User: Which surface of the target, a universal stress protein from Bacillota, does this 82-residue minibinder cover?

Target: MYSHILVAVDGSDNAFRAAQEAIKIAKLSQTSMVEIVYVVNVEKVKNELLRAGSPETMELARQRKIAPVEQALTAAQVSFQTTILKGTPGPEIVRYANEKQVDLVVIGSRGLNRFQEMVLGSVSHKVMKRVQCPALVVK

Starting binder: GTVRVTGTAERDGRERRLYLELEDVDLHLIPRPDGEVGVPDFFPRAARRALKAAADALLARFDANGGRAVTTTVEVPVDPND

Reply: It covers the target's last strand, Ala135 to Val138, the residues flanking it, and a neighboring patch of Tyr2, Ile25 and Leu104. The binder's third strand pairs with that strand through backbone hydrogen bonds. All structures and binding effects here are computed, with none tested by experiment. Each mutant is compared with the template, the best design so far.

User: How does predicted affinity change with F42I?

Reply: It falls. Phe42, in a binder loop, rests against target Tyr2, Ile25 and Leu104. Isoleucine is also hydrophobic, but may be too small to span that patch. The mutant has no reliable modeled placement, so its contacts are unknown.

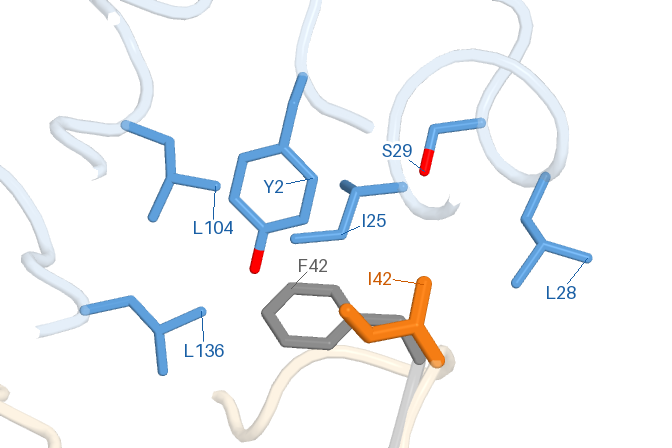
F42I overlaid on the template's pose near target Tyr2, Ile25 and Leu104, with the old side chain gray, the new one orange and target residues blue. Here and below, any dashes link polar atoms that lie close in one sampled model; the text goes by what most predictions agree on, which may be fewer bonds.

User: Is binding preserved, improved or reduced following V25D?

Reply: Reduced, by prediction. Val25, on the binder's third strand, lies against target Leu136 and Val138. The mutant cannot be placed with confidence, but burying a charge beside those hydrocarbon side chains is probably costly.

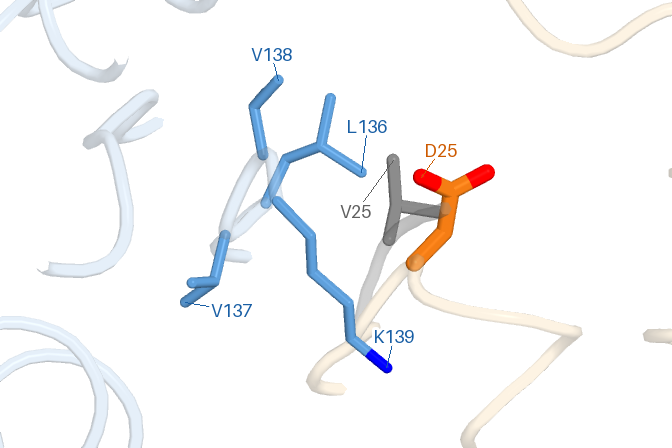
V25D overlaid on the template's pose beside target Leu136 and Val138.

User: Is binding worse or better with L27A?

Reply: Predicted binding is worse. The binder's third-strand Leu27 only grazes target Met128, Ala135 and Leu136, and the mutant's placement is uncertain. Such light contacts explain little, though leucine may help support the strand.

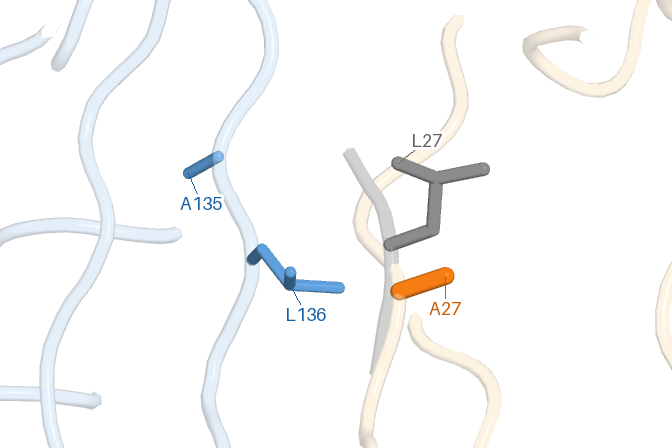
L27A beside target Ala135 and Leu136.

User: What happens to affinity with R17M, L22I, E23Q and F42Y together?

Reply: Predicted affinity falls. In the template, binder Arg17 hydrogen-bonds to the backbone of target Val131, binder Leu22 and Glu23 lie by target Lys139, and binder Phe42 covers the hydrophobic patch. Methionine cannot replace arginine's bond, and tyrosine adds a polar hydroxyl, but no dependable pose emerges and no single mutation can be blamed.

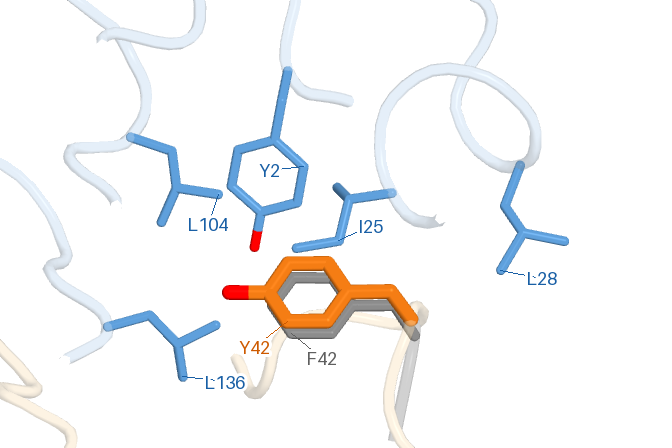
F42Y overlaid on the template's pose among target Tyr2, Ile25 and Leu104.

User: Does L29V preserve, improve or reduce binding?

Reply: It reduces predicted binding. Leu29, on the binder's third strand, just brushes target Pro134. Valine has less reach, but with no trustworthy pose for the mutant, the contacts leave the cause open.

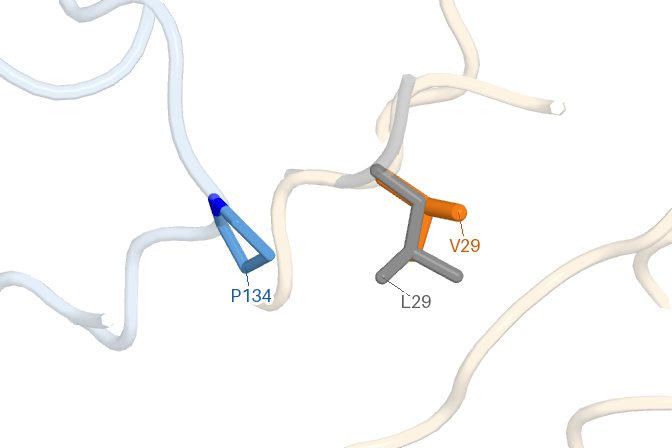
L29V overlaid on the template's pose next to target Pro134.

User: Is binding worse or better with D26I?

Reply: Better, as modeled. On the binder's third strand, Asp26 makes a hydrogen bond to target His125 and a salt bridge to Lys139. Isoleucine trades these for packing against target Met118, Leu120 and Met128, keeping the backbone bond to Val137. Covering that greasy surface seems to outweigh the exposed polar pairings, even though some contacts elsewhere go, including binder Tyr19 with target Lys129. This mutant becomes the template.

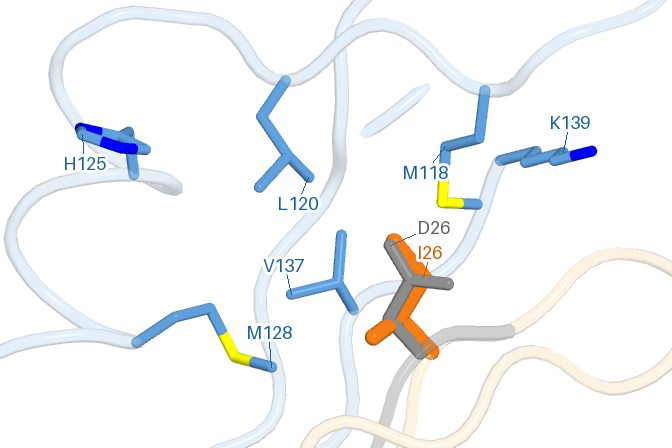
D26I among target Met118, Leu120, His125, Met128 and Lys139.

User: Describe the change in affinity from H28M.

Reply: Predicted affinity rises sharply. The binder's third-strand His28 contacts target Met128, Val131 and Ala135 and hydrogen-bonds to the Cys133 backbone. Methionine keeps only the Met128 and Ala135 contacts, including the backbone pairing, so a flexible nonpolar chain probably suits this spot better than a polar ring. Elsewhere, binder Arg17 gains bonds to the backbone of target Met128 and Lys129, and binder Asp12 gains a salt bridge to target Arg130. H28M is carried forward.

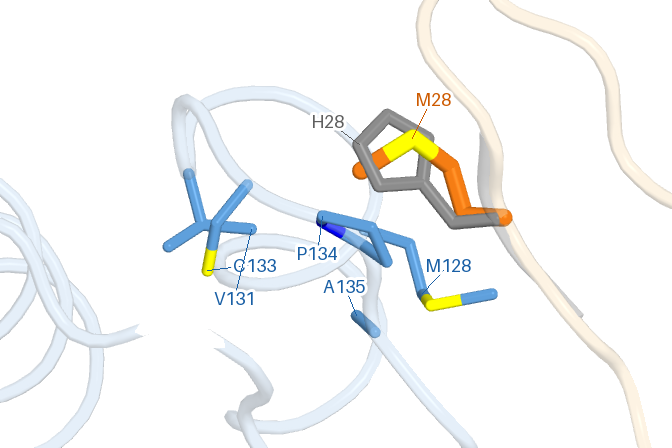
H28M near target Met128, Val131, Cys133 and Ala135.

User: Is binding preserved, improved or reduced following D12A?

Reply: Preserved, by prediction. The binder's first strand loses its salt bridge to target Arg130, and alanine merely skims target Lys129. That bridge apparently adds little, perhaps because water competes for both charges. The template stays as it is.

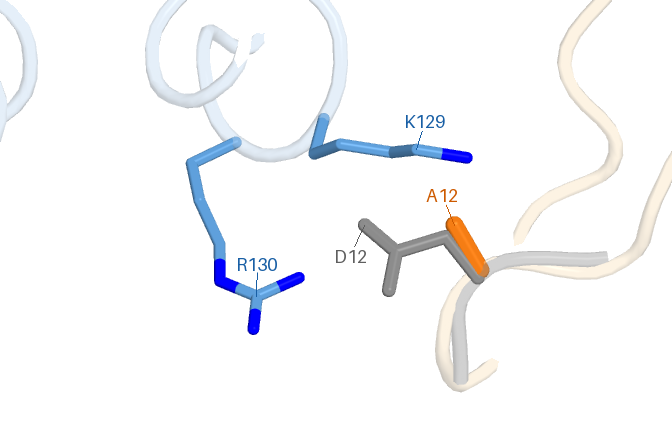
D12A beside target Lys129 and Arg130.

User: Is binding worse or better with D12A, E15L, G38V and K52R combined?

Reply: Predicted binding is better. On the binder's second strand, Leu15 settles against target Gln132, which glutamate hardly reaches. Binder residues 38, in a loop, and 52, in the helix, make no lasting target contact before or after. Since D12A alone is neutral, the new packing is a plausible cause, but it is not isolated. All four mutations enter the template.

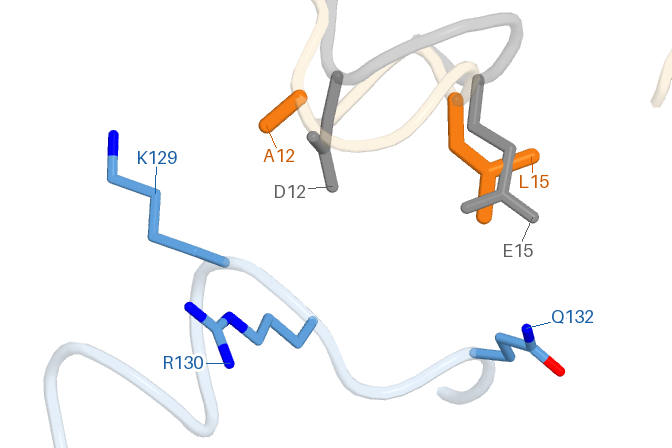
D12A and E15L near target Lys129, Arg130 and Gln132.

User: How does affinity respond to E21F, I30L, P40V and F42V?

Reply: Predicted affinity falls. In the binder's loop, Val42 contacts target Ile5 and Ile25 but lacks phenylalanine's contacts with Tyr2 and Leu104, and binder residue 40 moves from target Tyr2 to Pro134. Binder Leu30 keeps isoleucine's partners, while Phe21 finds no steady one. Uncovering target Tyr2 may be the cost, consistent with F42I, although the four effects are entangled.

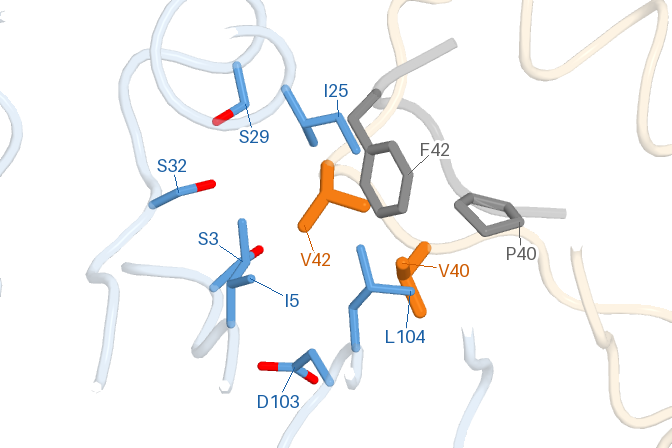
F42V and P40V near target Ile5, Ile25 and Leu104, with the template overlaid on the new pose.

User: Does F43M preserve, improve or reduce binding?

Reply: It preserves predicted binding. The binder's loop residue Phe43 has only a glancing contact with target Leu136, and methionine has no persistent one, so there seems little to lose. The mutation is not kept.

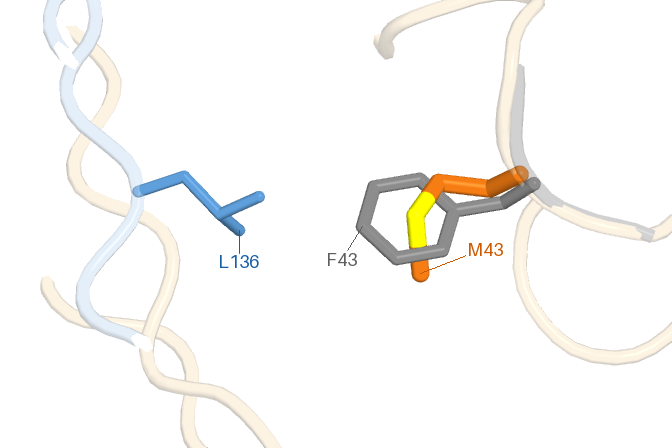
F43M near target Leu136.

User: Is binding worse or better with T8I, Y19L, V25H and M28A?

Reply: Far worse, as modeled. Binder Leu19 loses tyrosine's hydrogen bond to the backbone of target Met128. Binder His25 bonds to target Glu21 but gives up Val138, and binder Ala28 no longer packs against target Ala135. Thinner packing along the paired strands may contribute, despite a new contact between binder Ile8 and target Phe115.

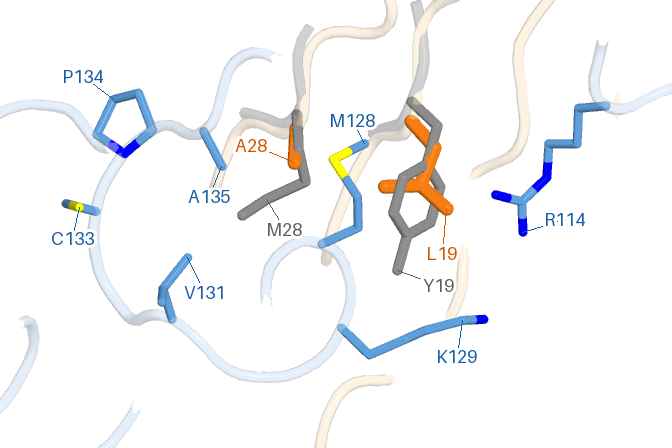
M28A and Y19L near target Met128, Lys129 and Ala135.

User: Describe the change in affinity from R17Y, V25I, L27Y and L29R.

Reply: Predicted affinity falls steeply, and the binder shifts. Its Tyr17 lacks arginine's bonds to the backbone of target Lys129 and Val131, its Ile25 loses target Val138, and its Arg29 only grazes target Pro134, where the template's leucine sits snugly. Binder Tyr27 still meets target Leu136. The lost hydrogen bonds may matter, but their share is unknown.

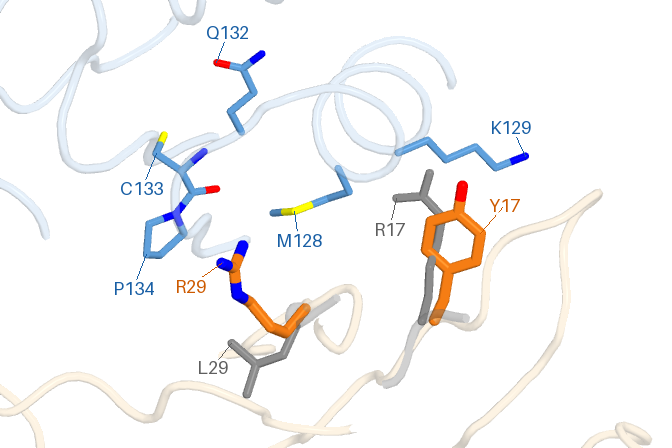
R17Y and L29R near target Lys129, Gln132 and Pro134, with the template overlaid on the new pose.

User: Is binding preserved, improved or reduced following R17I, Y19V, I26W and I30S?

Reply: Greatly reduced, by prediction, with a shifted pose. Binder residues 17 and 19 lose their hydrogen bonds to the target backbone, and Ser30 lets go of target Gln132 and Cys133. Binder Trp26 keeps the strand pairing but leaves target Met118 and Met128 for Leu112, Phe115, Val137 and Lys139. Its ring may be too bulky for the original site, though any of these losses could contribute.

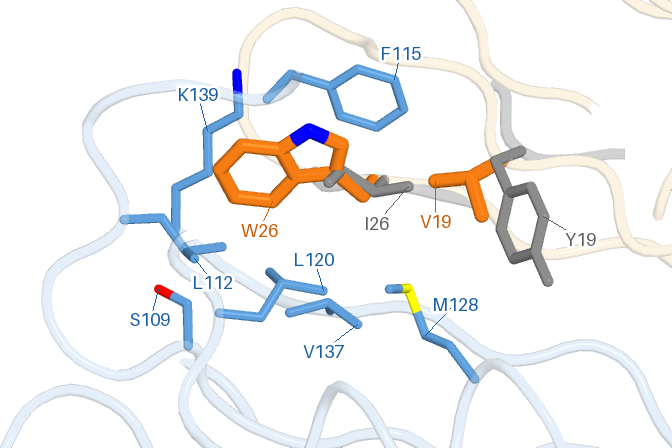
I26W and Y19V among target Leu112, Phe115, Met128 and Val137.

User: Is binding worse or better with M28L?

Reply: Neither; predicted binding is about the same. Like methionine, leucine nestles against target Met128 and Ala135 and keeps the backbone bond. This suggests that a nonpolar chain of that size matters more than the sulfur. The template retains methionine.

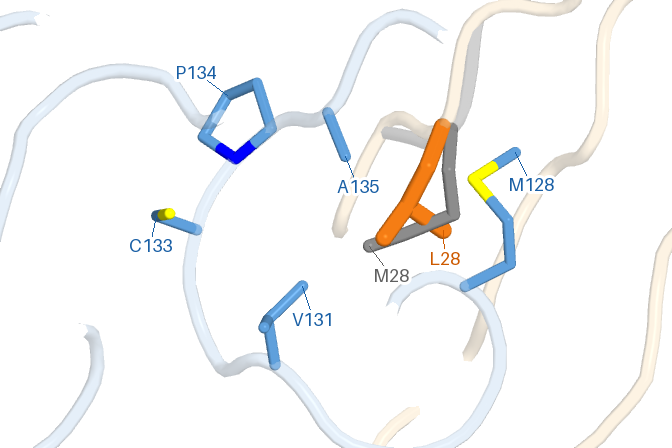
M28L beside target Met128 and Ala135.

User: What does V25T do to affinity?

Reply: Predicted affinity holds steady. Threonine keeps the contact with target Leu136 but loses Val138, while binder Tyr19 and Glu21 gain contacts around target Arg114 and Phe115. Being uncharged and shaped like valine may explain why it is tolerated where aspartate, in an earlier template, is not. Valine stays.

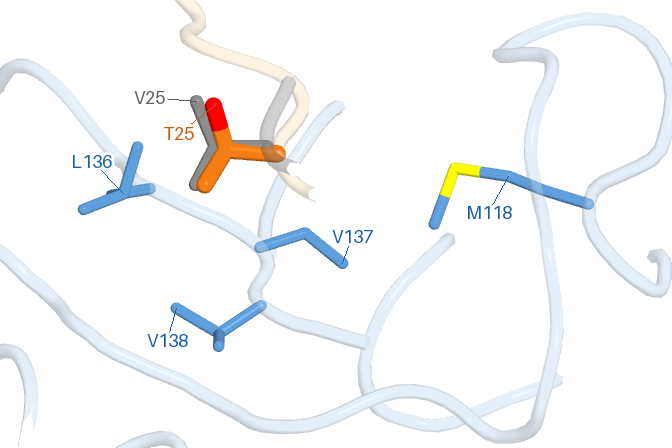
V25T beside target Leu136 and Val138.

User: Do R17Y, Y19I, V25I and I30L preserve, improve or reduce binding?

Reply: They greatly reduce predicted binding. The binder shifts, and its residues 17 and 19 lose their hydrogen bonds to the target backbone, ending up near target Leu120. Binder Ile25 loses target Val138, binder Leu30 loses target Cys133, and binder Ile26 leaves target Met118 and Met128. Every mutant replacing binder Arg17 fares worse, suggesting an anchoring role, but none changes it alone.

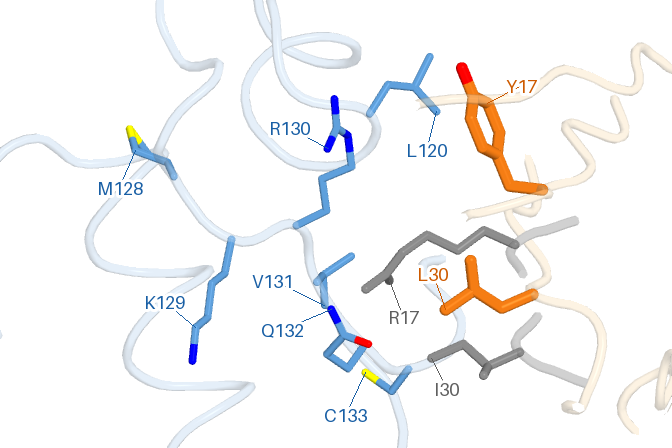
R17Y and I30L near target Leu120, Lys129, Val131 and Gln132.

User: Which design is best overall, and what does this target want from a binder?

Reply: The best carries D12A, E15L, D26I, H28M, G38V and K52R. It is predicted to bind far better than the start, with a confidently modeled interface.

Its sequence: GTVRVTGTAERAGRLRRLYLELEDVILMLIPRPDGEVVVPDFFPRAARRALRAAADALLARFDANGGRAVTTTVEVPVDPND

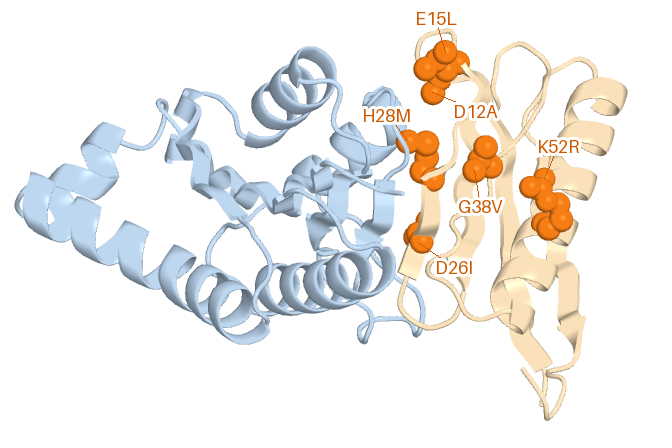
The final complex, with the target pale blue, the binder pale orange and side chains that differ from the start as orange spheres.

The predictions favor a binder strand that pairs with the backbone of target Ala135 and Val137 and carries nonpolar side chains on both faces. The clearest preferences are isoleucine at binder position 26, against target Met118 and Met128, and methionine or leucine at 28, against target Met128 and Ala135. Binder position 25 suits valine or threonine, while 27 and 29 favor leucine.

Around that strand, the models favor binder Phe42 over target Tyr2, Ile25 and Leu104. With evidence only from combined mutations, they also favor binder Arg17 and Tyr19 as hydrogen-bond donors to the backbone at the end of the target's helix, and binder Leu15 and Ile30 beside target Gln132. They disfavor aspartate at binder positions 25 and 26, histidine at 28, and smaller side chains at 27, 29 or 42.